# Substitutions in a minibinder against a DUF721 domain-containing protein

The target is a DUF721 domain-containing protein from an Ignavibacteriota bacterium.

Target sequence: MSKTARVARRNRPQSRPEPIGAALHDLARQLGITKKLSQYSVLASWDQIVGDRIAKVTQADRIENGILFVKTATAPWRTELTMRRLEIIDKINGAVGKKIVKDIRFR

Starting binder sequence: MSKKEKDEKKADKIADLIEELMKKEGDEKAYKKIKKKLRKELKKVPGNDDVLAALIKALKKMIKKLAKKKDGKAYKRFAELVKALIS

Here is the predicted structure of the unmutated complex.
């Protein structure tokens, strides 16, 4: 007769949004703005994510098809940042909590 | 009022409504009223990249404001709401 409080307990993951959070997500989804909102969040967060040293010599430009385009001040910086591309992608997606950026093109 | 100022005002209002919604958690009547206002204001955002950009800026500004208040609960809760909104 143990009808399973066990199942109920497994259905309580800590990472689930609060009721307010779920309502906000649903609202953004219904209005079709989640993708652009996420993209602008990436662009606005670039300086903070990469730090002051890199921010001074770069400018995040736009995202197209999961590719983040970043202007660089010099060819040596472009080369160095391209070598660190995967690290930077992980930092960006971690900071925004969603896998938005698939690749970065430094120009 | 310039277009930029109008966009920022819309964005600020949305950020304020999200903070208010957070503060009224547990008050179902107030929550429903604020949610309805928020839906109305968010309907102004689709197709308007300038308002979208202003909204992100306003949300980051609100996070900084709440972080200064020494109330770690408000700061963390608002940040979670922003993550939910953009996920």
């Amino acid at each position: 007769m143990s009808k399973t409080a066990r199942v109920a307990r497994r259905n309580r993951p800590q990472s689930r949004p609060e009721p307010i959070g779920a309502a906000l997500h649903d609202l953004a989804r219904q209005l079709g703005i989640t993708k652009k909102l996420s993209q602008y969040s990436v662009l606005a967060s670039w300086d903070q994510i990469v730090g002051d040293r890199i921010a001074k010599v770069t400018q995040a430009d736009r995202i197209e098809n999961g590719i983040l385009f970043v202007k660089t001040a010099t060819a040596p910086w472009r080369t160095e940042l391209t070598m660190r591309r995967l690290e930077i992608i992980d930092k960006i997606n971690g900071a925004v909590g969603k896998k938005i950026v698939k690749d970065i093109r430094f120009r | 009022m310039s277009k930029k100022e109008k966009d920022e005002k819309k964005a600020d209002k949305i950020a304020d409504l999200i903070e208010e919604l957070m503060k009224k958690e547990g008050d179902e009547k107030a929550y429903k009223k604020i949610k309805k206002k928020l839906r109305k204001e968010l309907k102004k955002v689709p197709g308007n990249d300038d308002v979208l950009a202003a909204l992100i800026k306003a949300l980051k500004k609100m996070i900084k404001k709440l972080a200064k208040k020494k109330d770690g609960k408000a700061y963390k809760r608002f940040a979670e709401l922003v993550k939910a909104l953009i996920s």

Every structure and binding effect described here is a computed prediction, and none has been measured.

## D49W

Binder Asp49, in helix 3, forms a salt bridge with target Lys36 and rests against target Tyr40. What happens when tryptophan takes its place?

The substitution is expected to hurt. The variant cannot be placed reliably on the target, so its contacts are unknown. Tryptophan is bulky and uncharged, and losing the charge pair with Lys36 is a plausible cause.

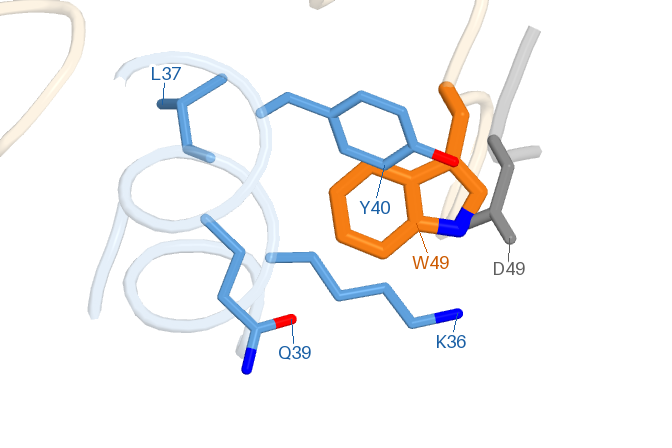
D49W laid onto the parent's pose, with the old side chain in gray, the new one in orange, and target Lys36, Leu37, Gln39 and Tyr40 in blue. The close-ups each come from a single predicted structure, whose polar contacts are dashed; the discussion ignores those that don't recur across predictions.

## M22H, K60V and L81M

Binder Met22 grazes target Ile20, binder Lys60 hydrogen-bonds to the backbone of target Ala44, and binder Leu81 lies against target Ile20 and Leu24. What follows from changing all three?

The combination is predicted to diminish binding, and no dependable model of the complex emerges. Valine cannot make lysine's side-chain hydrogen bond, and the other substitutions may disturb the nonpolar fit around Ile20, but their effects cannot be separated.

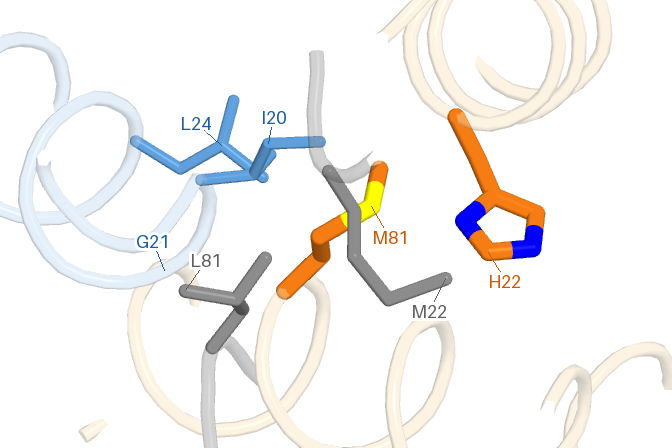
L81M and M22H beside target Ile20, Gly21 and Leu24.

## K23V, I56M and K83Q

Binder Ile56, in helix 3, sits against target Leu37, Tyr40 and Ser41. Binder Lys83, in helix 4, just reaches target Ala95, while binder Lys23, in helix 1, has no consistent partner. How does this trio of substitutions fare?

It is predicted to boost binding greatly, and the variant becomes the parent. Met56 keeps the same neighbors, Gln83 hydrogen-bonds to the backbone of target Val96, and Val23 stays off the interface. Elsewhere, binder Lys60 gains a hydrogen bond to target Ser45, binder Ile86 moves its backbone hydrogen bond from target Ser38 to Lys98, and binder Val45 leaves target Ile33. Flexible methionine may fit better than branched isoleucine, and glutamine may steady helix 4, though no substitution can be credited alone.

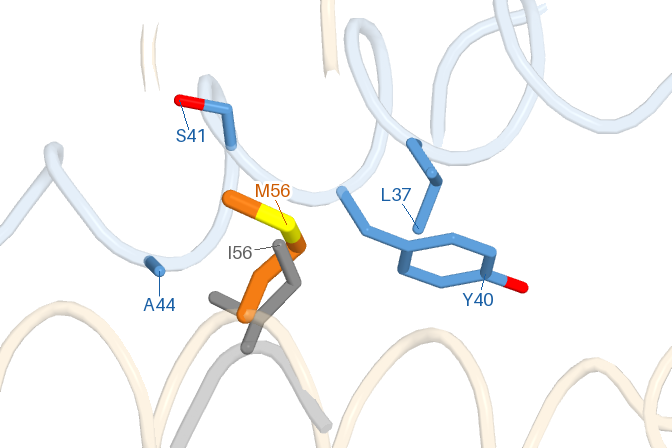
I56M among target Leu37, Tyr40, Ser41 and Ala44.

## E19N

Binder Glu19, in helix 1, makes no lasting contact with the target. Does it matter if it becomes asparagine?

The change is predicted to be strongly deleterious, leaving the binder's placement uncertain. Contacts do not explain this. Asparagine favors helices less than glutamate does, so the cost might lie within the binder's own fold.

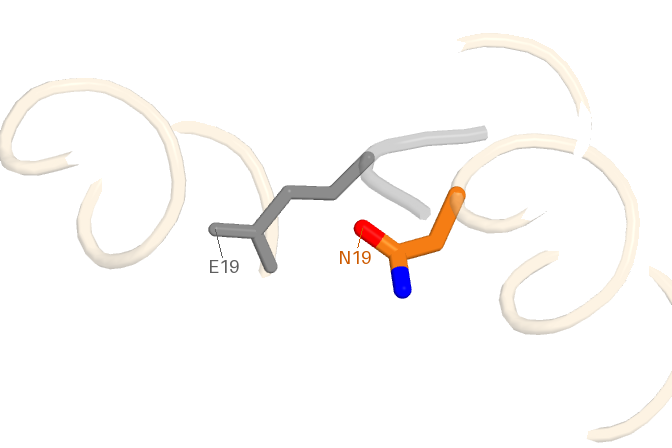
E19N, with no target residue near enough to be drawn.

## E25L, K43Y and R77D

Binder Glu25, in a loop, leans on target Ile20, which binder Arg77 also brushes. Binder Lys43 lightly touches target Leu31. What does replacing these charged residues do?

It is expected to hurt a great deal, and the model settles on no trustworthy arrangement. Leucine and tyrosine might seem suited to such nonpolar neighbors, but removing two charges and reversing another could upset the binder's helical bundle. The responsible substitution is unknown.

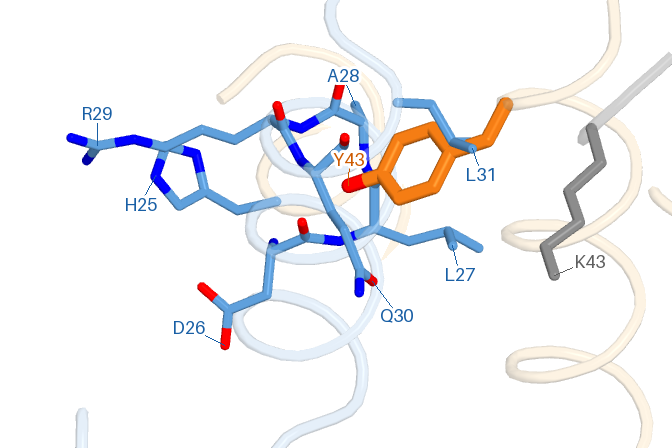
K43Y superimposed on the parent's pose, near target residues including Leu27, Gln30 and Leu31.

## P46A

Binder Pro46, at the end of helix 2, contacts target Ile33. How does alanine compare?

Alanine is predicted to be beneficial, and this variant is the new parent. Ala46 itself only skims target Ile33 and Lys36, but binder Leu42 now meets target Leu31 and Ile33, and binder Lys43 also reaches Leu31. Binder Asp49 loses its packing against Lys36 while retaining the salt bridge, and binder Lys60 loses its bond to target Ser45. Removing the rigid proline ring probably lets helix 2 settle against this nonpolar patch.

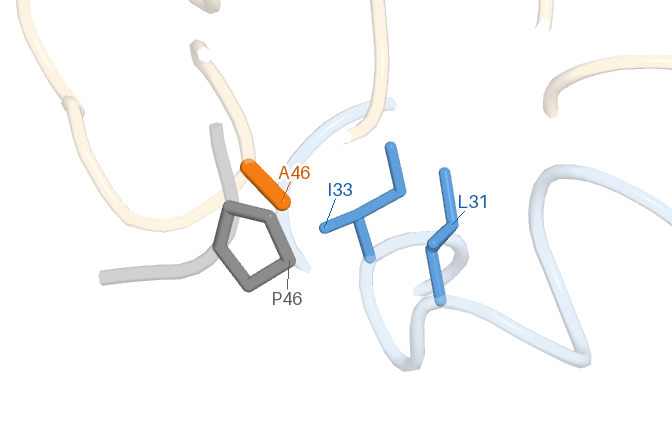
P46A next to target Leu31 and Ile33.

## K13L, I18V and K60N

In this parent, binder Lys60 hydrogen-bonds to target Ser41, binder Ile18 grazes target Leu24, and binder Lys13 has no regular target contact. What comes of substituting them together?

The set is predicted to be neutral and is not kept. Leu13 and Val18 behave like their predecessors. Asn60 hydrogen-bonds to target Gln48 and the backbone of target Ala44, while binder Lys57 loses its contact with Ala44. Position 60 appears to exchange one polar arrangement for a comparable one.

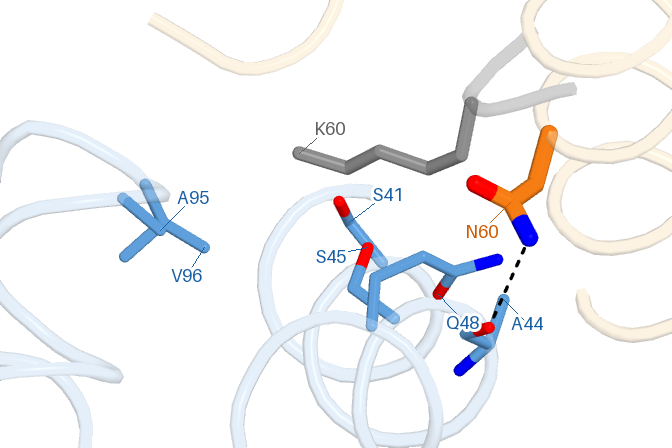
K60N with nearby target residues, including Ser41, Ala44, Ser45 and Gln48.

## A11G

Binder Ala11 lies in helix 1 without a stable target partner. What is the effect of removing its methyl group?

Predicted binding is essentially unchanged, and the parent stays. Gly11 is likewise off the interface, and binder Lys60 picks up some packing against target Ser41. Glycine usually weakens a helix, but this site seems able to absorb it.

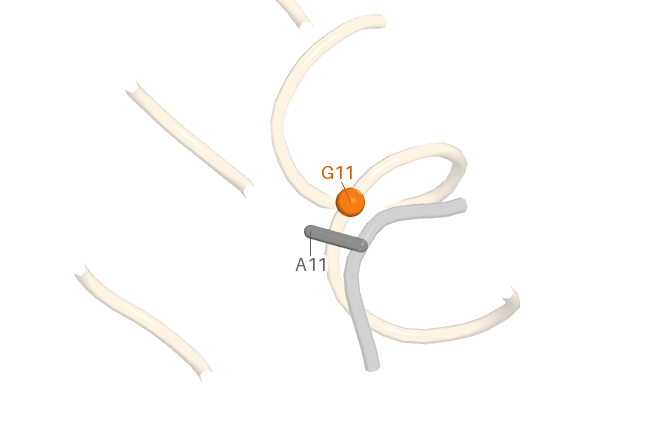
A11G, with no target residue close enough to appear.

## L55Y

Binder Leu55, in helix 3, makes only glancing contact with target Leu37. What would a larger, aromatic side chain do here?

Tyrosine is predicted to diminish binding sharply. Tyr55 finds no steady target partner, binder Leu42 loses target Ile33, and binder Lys57 loses target Ala44. The ring may fit poorly among the binder's helices, displacing residues that do reach the target.

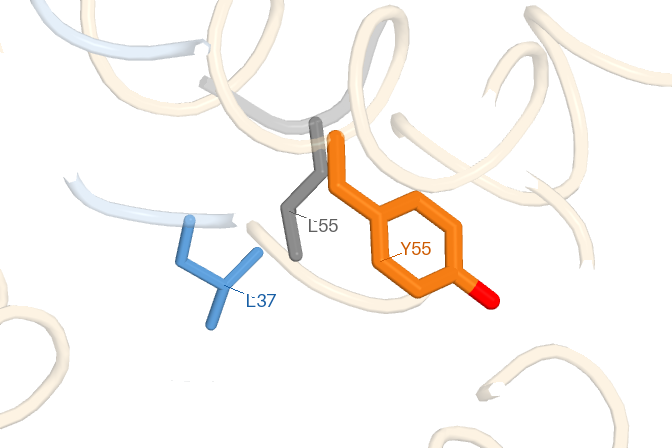
L55Y near target Leu37.

## E25R, K35V and L55Y

Binder Glu25 rests on target Ile20, and binder Lys35, in helix 2, forms a salt bridge with target Glu18. What if both change along with binder Leu55, at the edge of target Leu37?

This variant is expected to hurt severely, and its position on the target is unresolved. L55Y could be sufficient, given its effect alone. Valine also cannot pair with Glu18, which may add to the cost.

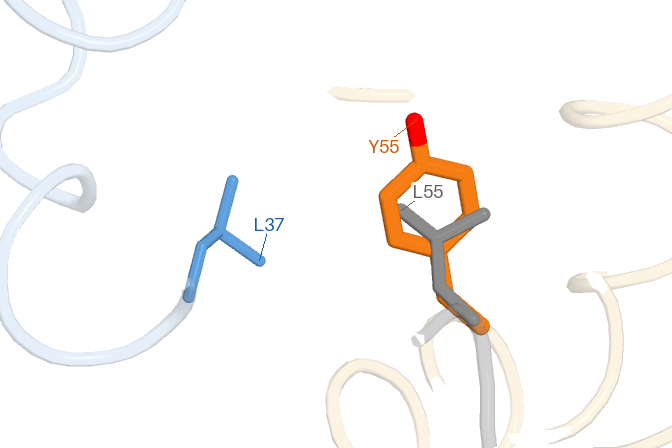
L55Y overlaid on the parent's pose, with target Leu37.

## A46G, L81M and L85Y

In helix 4, binder Leu81 covers target Ile20 and Leu24, and binder Leu85 spans target Leu24 and Leu37. Binder Ala46 skims target Ile33 and Lys36. How does the design respond to changes at these sites?

They are predicted to be highly deleterious, with no reliable bound structure to inspect. Tyrosine may be too large and polar for the space between the target's leucines, although methionine's different shape or glycine's flexibility could also contribute.

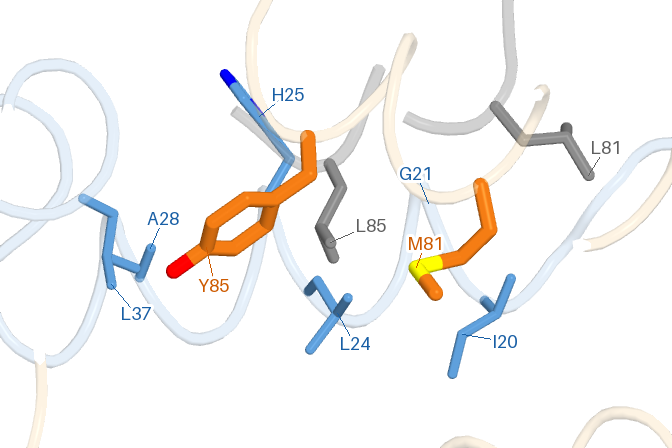
L85Y and L81M with target residues including Ile20, Leu24 and Leu37.

## K60R, L81H and A84S

Binder Lys60 bonds to target Ser41, binder Leu81 contacts target Ile20 and Leu24, and binder Ala84 nestles against target Gly21. What do arginine, histidine and serine bring?

Together they are expected to hurt, despite added contacts. Arg60 keeps the Ser41 bond and reaches target Ala44, Ser45 and the backbone of Ala95. Ser84 hydrogen-bonds to the backbone of Gly21, and His81 lies against Ile20, Gly21 and Leu24, but binder Tyr31 loses Ile20. The cost of burying polar groups on this nonpolar surface may outweigh the new bonds.

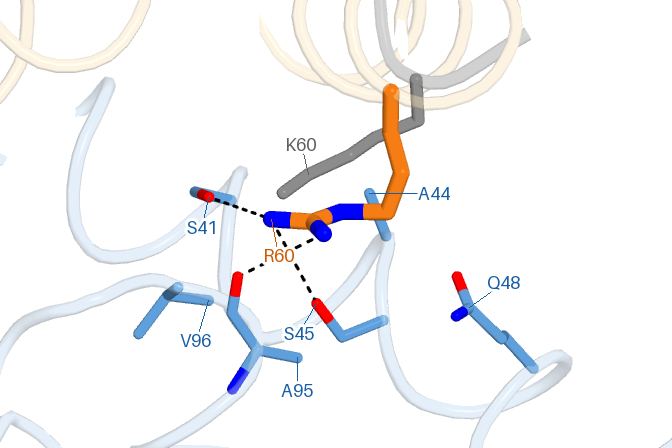
K60R with target residues including Ser41, Ala44, Ser45 and Ala95.

## R39I

Binder Arg39, in helix 2, lies along target Leu27 and hydrogen-bonds to target Gln30. What happens with a purely nonpolar side chain?

The substitution is predicted to be neutral and is not carried forward. Ile39 still contacts Leu27 but cannot bond to Gln30, while binder Lys60 regains its bond to target Ser45. This suggests that covering Leu27 is the more useful part of arginine's job.

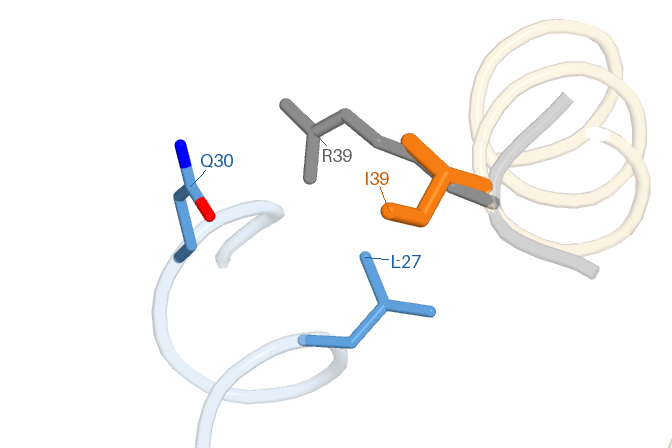
R39I beside target Leu27 and Gln30.

## D49F

Binder Asp49 now has a salt bridge to target Lys36, and both touches and hydrogen-bonds to target Tyr40. How does phenylalanine do next to that ring?

It is predicted to diminish binding greatly. Phe49 does lie against Tyr40, but the salt bridge and hydrogen bond are gone. Taken with D49W, this suggests that the site favors a small, negatively charged partner over added aromatic surface.

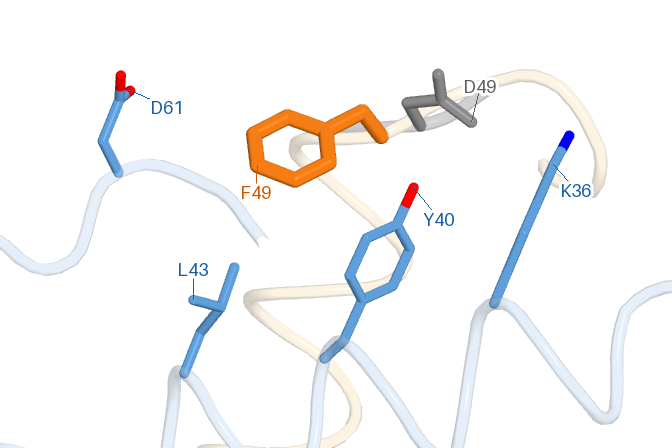
D49F with target Lys36, Tyr40, Leu43 and Asp61.

## I18V, E19D and K43E

Binder Ile18 brushes target Leu24, binder Glu19 is off the interface, and binder Lys43 rests on target Leu31. What results from shortening the first two and reversing the charge of the third?

The variant is expected neither to help nor to hurt, so the parent remains. All three positions keep their contact patterns, and Glu43 probably meets Leu31 through its carbon stem, as lysine can. Aspartate, like asparagine, is a modest helix former, so its tolerance here hints that lost charge explains E19N better than helix preference does. The accompanying substitutions leave that uncertain.

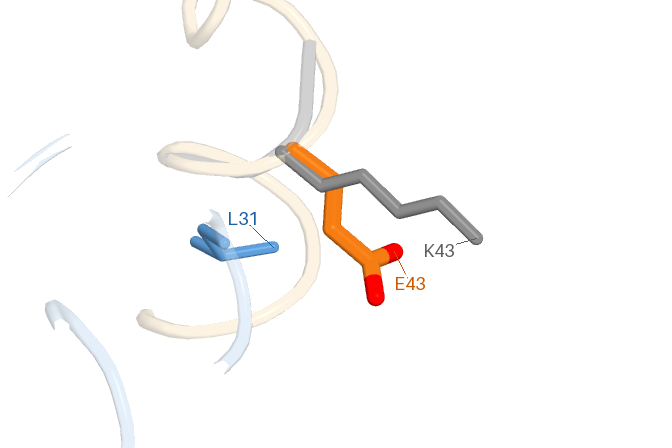
K43E near target Leu31, with the parent laid onto the variant's pose.

## Q83R

In the current parent, binder Gln83 only lightly contacts target Val96 and Gly97. What does arginine do in its place?

Arginine is predicted to be very deleterious, and the complex cannot be modelled with confidence. Such light contacts do not explain so large an effect. A long, positive side chain may be unwelcome near target Lys98, which would fit the earlier gain by the variant that removed binder Lys83.

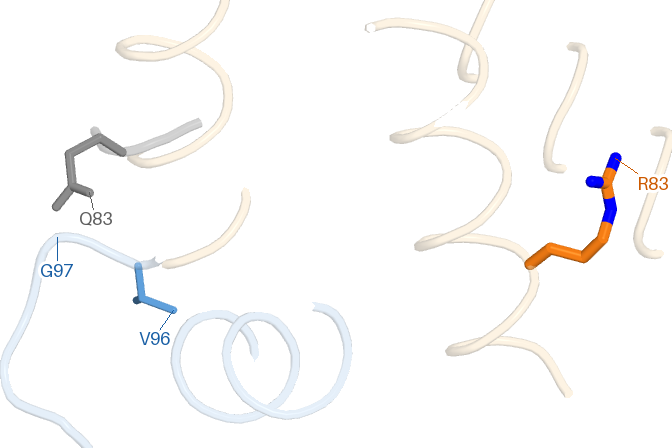
Q83R placed onto the parent's pose, beside target Val96 and Gly97.

## I18V, L81Q and A84S

Binder Leu81 sits on target Ile20 and Leu24, binder Ala84 meets target Gly21, and binder Ile18 just reaches Leu24. How does this patch take glutamine, serine and valine?

The combination is expected to hurt substantially. Gln81 shifts to target Pro19 and Gly21 and hydrogen-bonds to the backbone of Ile20 and Gly21. Ser84 has no steady contact, Val18 remains marginal, and binder Ile86 loses target Leu37, Ser38 and Lys98. Since I18V also appears in neutral variants, the likelier cause is polar side chains drawing helix 4 out of position.

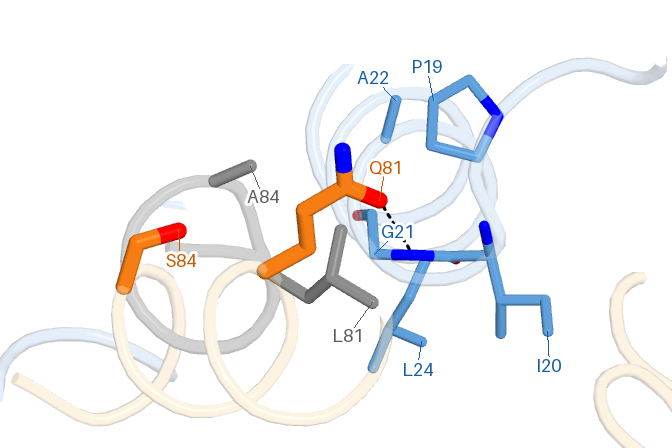
L81Q and A84S with target residues including Pro19, Ile20, Gly21 and Leu24.

## L38M

Binder Leu38, in helix 2, presses against target Leu27. Does methionine's longer reach make a difference?

The effect is predicted to be neutral, and leucine stays. Met38 touches target Leu24 as well as Leu27, but contacts shift elsewhere, including the loss of the bond between binder Arg39 and target Gln30. Either nonpolar side chain seems to serve.

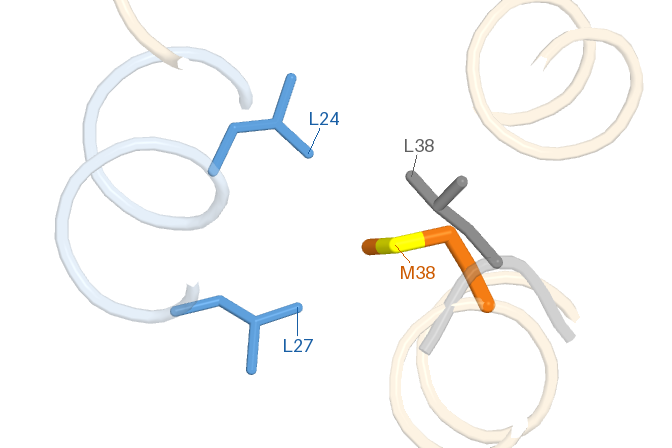
L38M alongside target Leu24 and Leu27.

## E25V, Y31R and L52Y

Binder Glu25 and Tyr31 both contact target Ile20, while binder Leu52, in helix 3, is surrounded by target Ile33, Lys36, Leu37 and Tyr40. What happens when all three are replaced?

The substitutions are predicted to diminish binding steeply, and no clear binding geometry emerges. Tyrosine may overfill the site of Leu52, and arginine may cover Ile20 less well than an aromatic ring, but neither is tested alone.

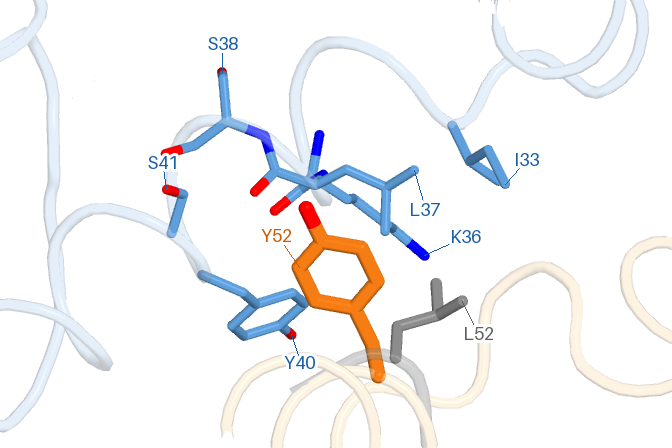
L52Y superimposed on the parent's pose, among target residues including Ile33, Lys36, Leu37 and Tyr40.

## The resulting design and what the target favors

The best design carries K23V, P46A, I56M and K83Q. It is predicted to bind far better than the start, and its interface is modelled with confidence.

Final binder sequence: MSKKEKDEKKADKIADLIEELMVKEGDEKAYKKIKKKLRKELKKVAGNDDVLAALMKALKKMIKKLAKKKDGKAYKRFAELVQALIS

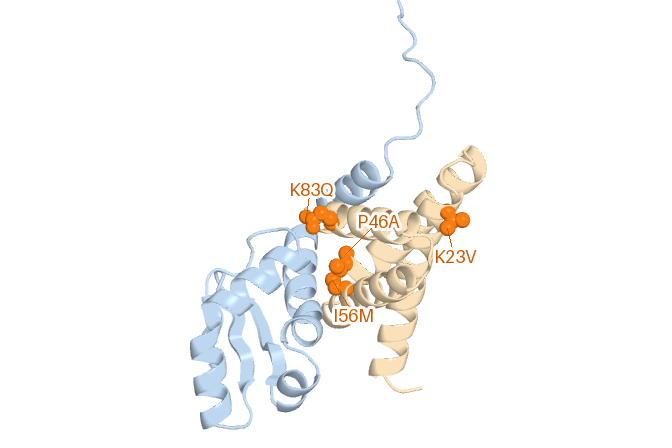
The whole final complex, with the target in pale blue, the binder in pale orange, and side chains that differ from the start as orange spheres.

The predictions favor a binder that covers the target's nonpolar helical surface, formed by Ile20, Leu24, Leu27, Leu31, Ile33 and Leu37, with mostly medium-sized nonpolar side chains. Binder Leu21 and Tyr31 cover one end, Leu38 and Leu42 follow along helix 2, Leu52 and Met56 contribute from helix 3, and Leu81, Leu85 and Ile86 from helix 4. Small Ala84 fits against target Gly21, and alanine is preferred to proline at binder position 46.

Among polar residues, the predictions favor binder Asp49 facing target Lys36 and Tyr40, glutamine over arginine at binder position 83, and possibly a negative charge at 19. Binder positions 39, 43 and 60 appear more permissive.

They disfavor large aromatic rings at binder position 49 and tyrosine at 55. With less certainty, because the evidence comes from combined substitutions, they also disfavor tyrosine at 52 or 85 and replacing Leu81, even with a polar residue that adds hydrogen bonds.